# Tuning a nanobody against a PTS EIIA type-2 domain protein

The target is a PTS EIIA type-2 domain-containing protein from a candidate division WOR-3 bacterium. The site is formed mainly by helices near the end of the chain shown, and the binder is a 119-residue nanobody.

Target sequence: MNLRDIVLPELAFDAPPVGTQEQLFDLIADRLLTAGITTDHDSLIEGFRKREELCSTGVGHGVALPHSATDAVDRIIVVVTRVNPALDWHARDNEPVSLVVALISPPSLYSVYLQVLAALARALHLEPVRRLALNAPTAADAAKIIATIAQKQEEGTEGLIEPVC

Starting nanobody: EVQLVESGGGLVQPGGSLRLSCAASGFTSDYYYDSWVRQAPGKGLEWVSYIIWEVGITNYADSVKGRFTISRDNSKNTLYLQMNSLRAEDTASYYCARQEILSNSDAVWGQGTLVTVSS

Backbone model:
């Protein structure tokens, strides 16, 4: 598994001000639509919505890991976006979210999907990773930092538990 | 047991150049956020530059961009700051700092090296 092929710097972006999770999911889906990765904007958003309805994907410390299981894509894709002002994500630590790492996957890739999610969660648990990604010169650089460290965490450690309900 | 030691400071005329060195010892990780921070006399700390060598990212404060270059030589365990076109406002104590990226440990700081830019 190569996280540099999954966390795509060219899809990373600094979001314009948004007031809701749904508005941000719309921007992420638009990004994938514009890049030609999907033709089914609504299925992406529905996948994110269904997952958030179970419980918050906020992992604490201003970070969220939303994920969408959808056949609107044919491979696993991660989109990094930075949000200012920070957005309410209903995270367990009650901190609003400024760094969003969205995972999109076909349901058929479930086992690889779980490995990617675990690797991202482990990397984002590290304070230096969160701080460096938020303060990177560009969103693409933030994505490169996250991919590089998540790849190292995948190679060197047993998985931590991803956020579950 | 980890240590950072800065060197290369001194007196230099405006328009001159200096290269600062930061020798690192006792570190066992390979993934670092390495930075230079300065403190002018009677002022607060000002971030100058950082390098994340393993990712290939460098960044600079606007006040030094185009004049200063951060680099790292892994074979010597040494961080560098090449300072060109020095100005009087660059007069400060310069500190290197290192934070391991793969853990939640605090940054380690050197003791600083003084740069004086004066006619």

Numbering runs sequentially along each chain and follows no antibody scheme. All structures are computed, and every effect reported here rests on a model's assessment of the interface, with nothing measured.

At the start, the nanobody's three binding loops (CDR1 to CDR3) cover the target's hydrophobic Leu132, Ile145 and Ile149, and also reach its charged Arg131, Asp141, Lys144 and Lys152. Each variant makes one change to the best design so far, called the reference.

## 1. Val55 to Leu

Introduced into the starting design, Val55 to Leu produces a predicted gain in binding. In CDR2, valine touches the target's Lys144, Ile145 and Thr148, while leucine rests on Ile145 alone. The benefit may arise nearby: binder Tyr50 picks up target Leu132 and the Asn135 backbone, and binder Ile57 reaches target Pro137, although binder Gln99 loses its hydrogen bond to target Arg131. This variant becomes the reference.

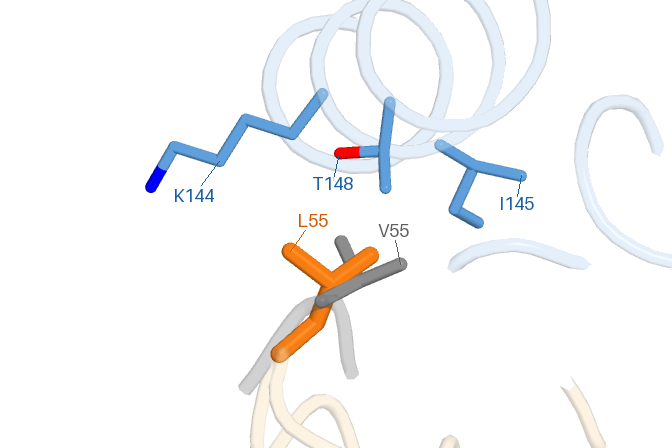
Val55 to Leu, with the old side chain in gray, the new in orange, and target Lys144, Ile145 and Thr148 in blue. These views use one predicted model apiece and draw its polar contacts as dashes; the description keeps to bonds found in a majority of the models.

## 2. Tyr31 to Val

With Tyr31 changed to Val, modelled binding is diminished. The CDR1 tyrosine lies against the target's Ile149 and Lys152, and valine keeps only Lys152, probably for lack of reach. New salt bridges form elsewhere, but other contacts go, including binder Tyr50 on target Leu132. Tyr31 stays.

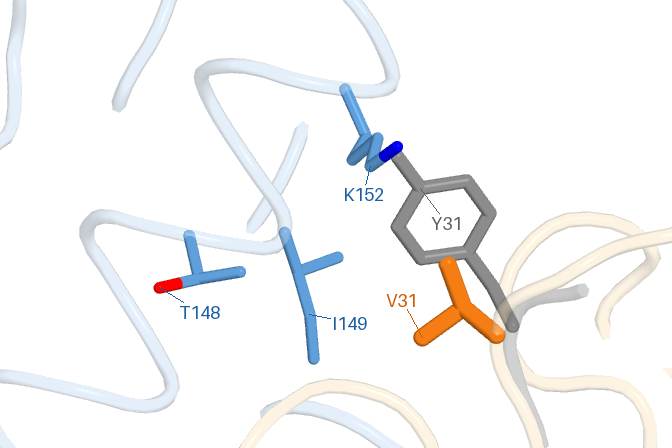
Tyr31 to Val, beside target Thr148, Ile149 and Lys152.

## 3. Ile101 to Val

Ile101 to Val leaves the predicted hold on the target far looser. This CDR3 isoleucine spans the target's Leu132 and Ile149. The valine variant cannot be placed reliably, so its contacts are unknown, but trimming one carbon may underfill this hydrophobic patch.

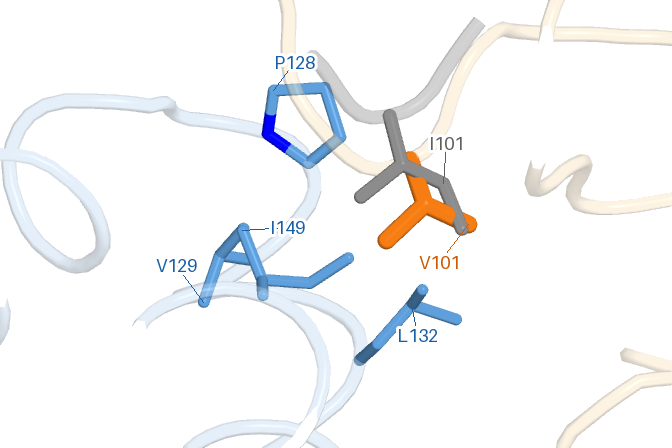
Ile101 to Val, overlaid on the reference pose near target Leu132 and Ile149.

## 4. Ser103 to Phe

In the reference, Ser103 to Phe produces a loss in computed binding. Both side chains at this CDR3 position only graze the target's Leu126 and Pro128, so the contacts do not explain the drop.

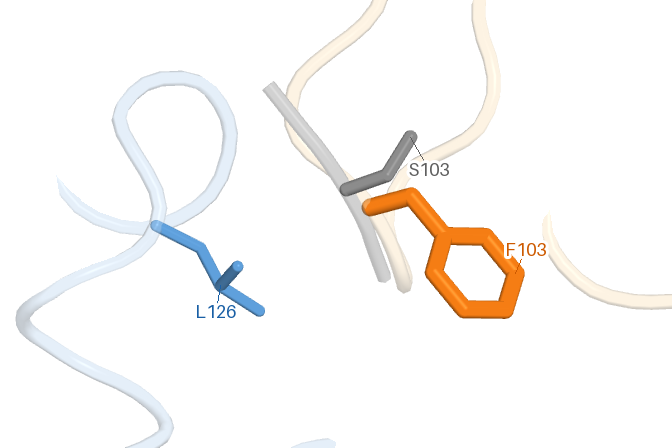
Ser103 to Phe, next to target Leu126.

## 5. Ile57 to Lys

For the Ile57 to Lys variant, predicted binding is greatly diminished. The CDR2 isoleucine sits against the target's Pro137, Asp141 and Ile145. Lysine might seem a natural partner for that aspartate, yet no dependable binding arrangement emerges. A long, charged chain is probably a poor substitute for compact, nonpolar packing.

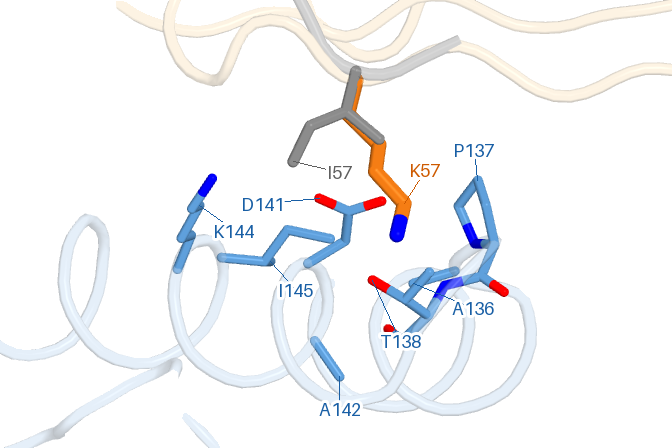
Ile57 to Lys, overlaid on the reference pose among target Pro137, Asp141 and Ile145.

## 6. Tyr33 to Val

Tyr33 to Val makes the modelled grip tighter. In CDR1, tyrosine contacts the target's Leu132 and hydrogen-bonds to its Arg131. Valine keeps the Leu132 contact, and binder Gln99 regains its bond to that arginine, suggesting that the smaller residue makes room for it. Val33 is carried forward.

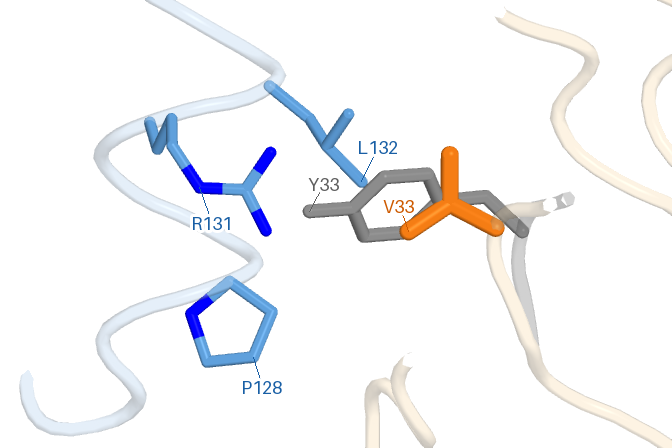
Tyr33 to Val, with target Pro128, Arg131 and Leu132.

## 7. Leu102 to Asp

Introducing Leu102 to Asp brings a predicted gain in binding. Like leucine, the CDR3 aspartate lies against the target's Ile149 and Lys152, and it adds a salt bridge to the lysine. A polar group plausibly suits this charged edge of the patch. Binder Tyr31 also gains contact with target Thr148 and Ile149, while binder Tyr50 loses its backbone bond to target Asn135. Asp102 joins the reference.

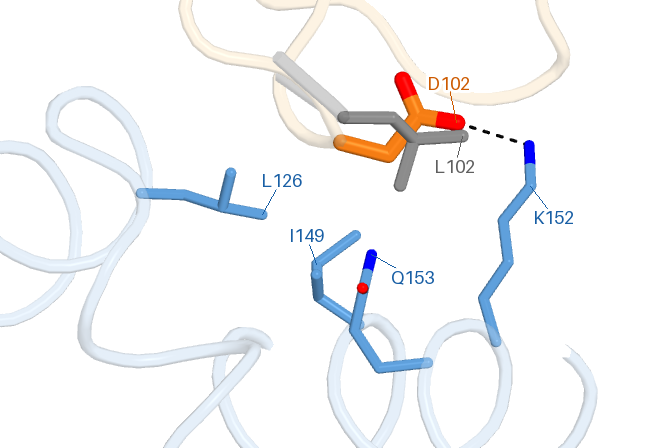
Leu102 to Asp, near target Ile149, Lys152 and Gln153.

## 8. Asp102 to Asn

With Asp102 changed to Asn, computed binding is roughly preserved. Asparagine stays on the target's Ile149, gives up Lys152 and hydrogen-bonds to Gln153. The salt bridge therefore looks replaceable by another polar contact. The reference keeps Asp102.

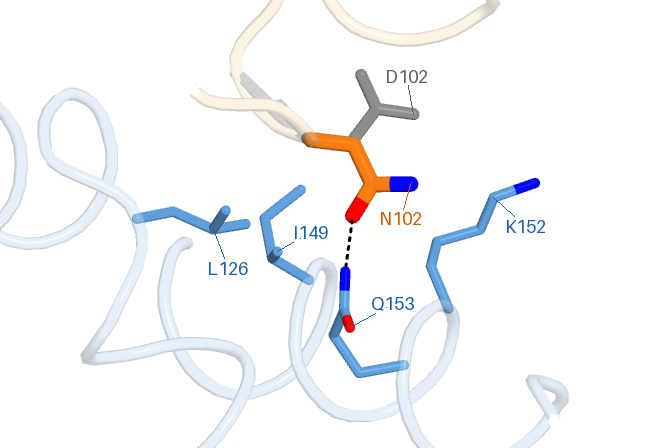
Asp102 to Asn, near target Ile149, Lys152 and Gln153.

## 9. Ile57 to Phe

Ile57 to Phe leaves the expected hold much looser. The ring keeps the target's Asp141 and Ile145 but trades Pro137 for Lys144, and binder Asp102 slips off target Ile149. Hydrophobicity alone appears insufficient here, so shape probably matters too.

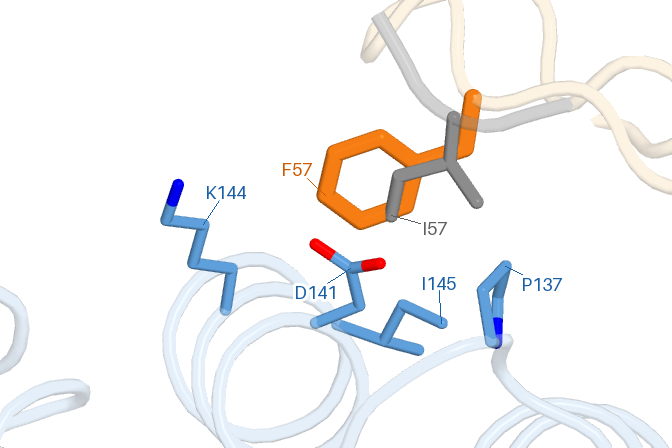
Ile57 to Phe, with target Pro137, Asp141, Lys144 and Ile145.

## 10. Ser103 to Pro

Placed in the reference, Ser103 to Pro produces a large predicted loss in binding. Where serine makes only glancing contact, proline presses on the target's Leu126, Pro128 and Val129. The nanobody shifts, however: its Tyr31 leaves target Ile149 and Lys152, and its Gln99 loses the bond to target Arg131. Proline's rigid backbone may force a local fit at the expense of the wider interface.

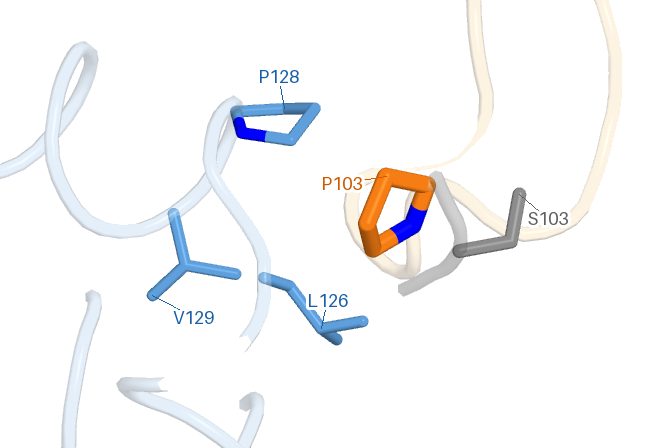
Ser103 to Pro, beside target Leu126, Pro128 and Val129.

## 11. Ile57 to Arg

In the Ile57 to Arg variant, modelled binding is sharply diminished. Arginine keeps the target's Pro137 and forms a salt bridge with Asp141, but loses Ile145. Binder Ile52 also leaves that residue, and binder Tyr50 and Leu55 come off target Leu132 and Thr148, respectively. New polar contacts, here and elsewhere, apparently cannot repay the lost packing.

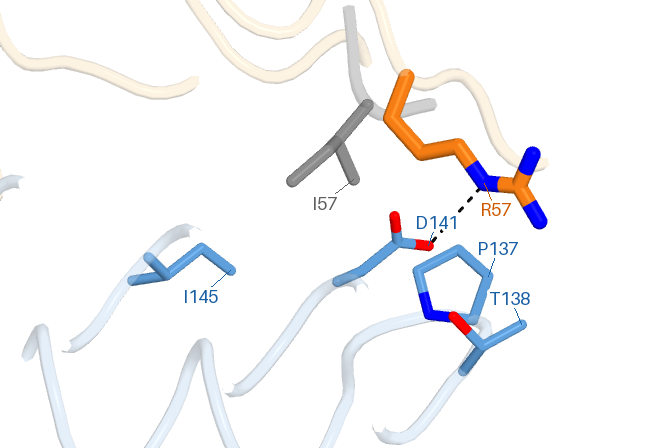
Ile57 to Arg, with target Pro137, Asp141 and Ile145.

## 12. Gln99 to Phe

Gln99 to Phe greatly loosens the predicted hold. The CDR3 glutamine rests on the target's Pro128 and hydrogen-bonds to Arg131. Phenylalanine keeps Pro128 and adds Leu132 but cannot make that bond, a likely cost. Binder Tyr31 and Asn104 also lose contact with target Ile149 and Leu126, respectively.

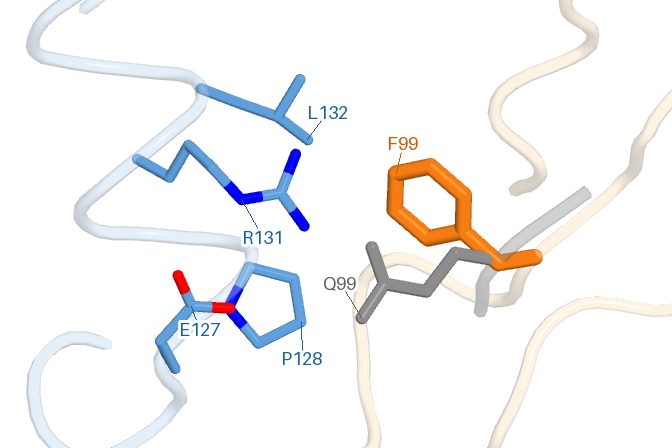
Gln99 to Phe, near target Pro128, Arg131 and Leu132.

## 13. Leu55 to Phe

Introducing Leu55 to Phe produces a loss in computed binding. In the current reference, leucine touches the target's Ile145 and Thr148, and phenylalanine does the same, while binder Tyr50 regains its backbone bond to target Asn135. The ring may be too bulky, but the contacts give no clear cause.

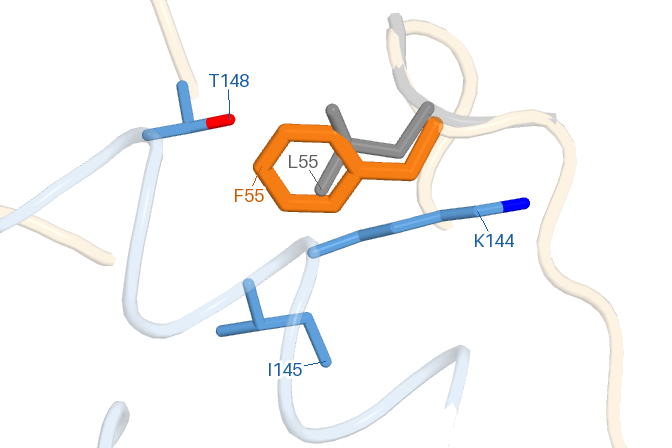
Leu55 to Phe, beside target Lys144, Ile145 and Thr148.

## 14. Gln99 to Met

With Gln99 changed to Met, predicted binding is greatly diminished. Methionine is close to glutamine in size and still touches the target's Pro128, but the Arg131 hydrogen bond is gone. Together with the phenylalanine variant, this suggests that glutamine's polar tip is what counts.

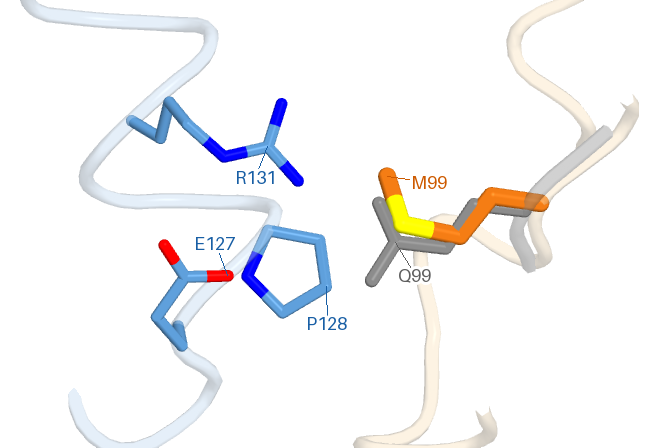
Gln99 to Met, with target Glu127, Pro128 and Arg131.

## 15. Ile52 to Phe

Ile52 to Phe leaves the modelled hold looser. The CDR2 ring keeps the target's Ile145 and adds Leu132, but may crowd its neighbors. Despite some new contacts elsewhere, binder Ile101, Leu55 and Asp102 lose target Leu132, Thr148 and Ile149, respectively. Ile52 stays.

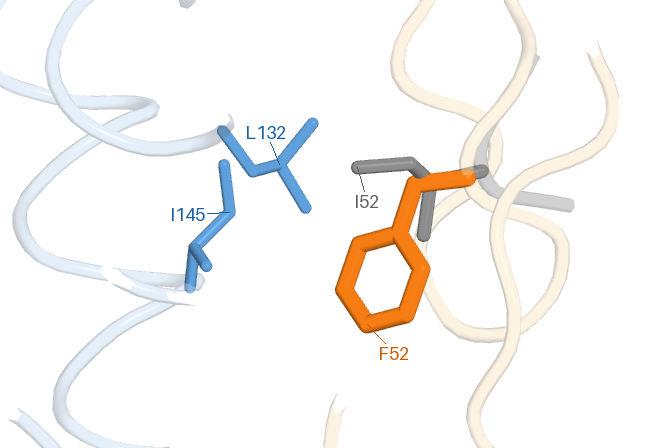
Ile52 to Phe, next to target Leu132 and Ile145.

## What this target wants

The best design combines Val55 to Leu, Tyr33 to Val and Leu102 to Asp. Its interface is confidently modelled, and its predicted binding is far better than that of the start.

Final sequence: EVQLVESGGGLVQPGGSLRLSCAASGFTSDYYVDSWVRQAPGKGLEWVSYIIWELGITNYADSVKGRFTISRDNSKNTLYLQMNSLRAEDTASYYCARQEIDSNSDAVWGQGTLVTVSS

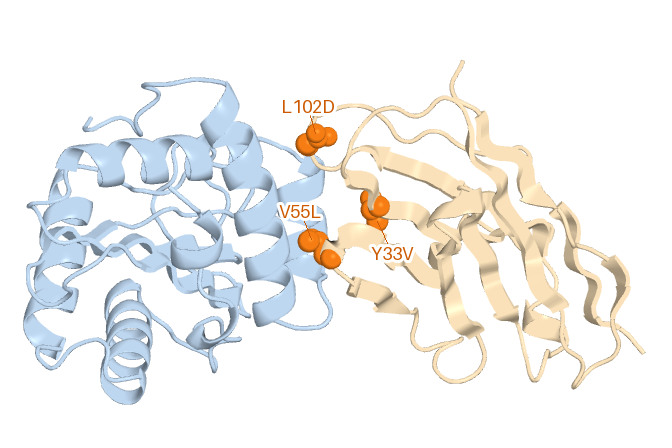
The final complex, with the target in pale blue, the binder in pale orange, and binder Val33, Leu55 and Asp102 as orange spheres.

The predictions favor well-fitted aliphatic side chains over the target's Leu132, Ile145 and Ile149: isoleucine at binder positions 52, 57 and 101, leucine at 55 and valine at 33. Ile57 and Ile101 look especially important, and binder Tyr31 and Tyr50 add aromatic cover.

Around that core, they favor binder Gln99 as a hydrogen-bond partner for target Arg131, and a small polar residue at binder position 102, either Asp facing target Lys152 or Asn facing target Gln153.

They argue against shortening binder residues 31 or 101, making 99 nonpolar, putting a long positive side chain at 57 or proline at 103, and placing phenylalanine at 52, 55, 57 or 103. On this surface, an added salt bridge is expected to help only if the hydrophobic packing survives.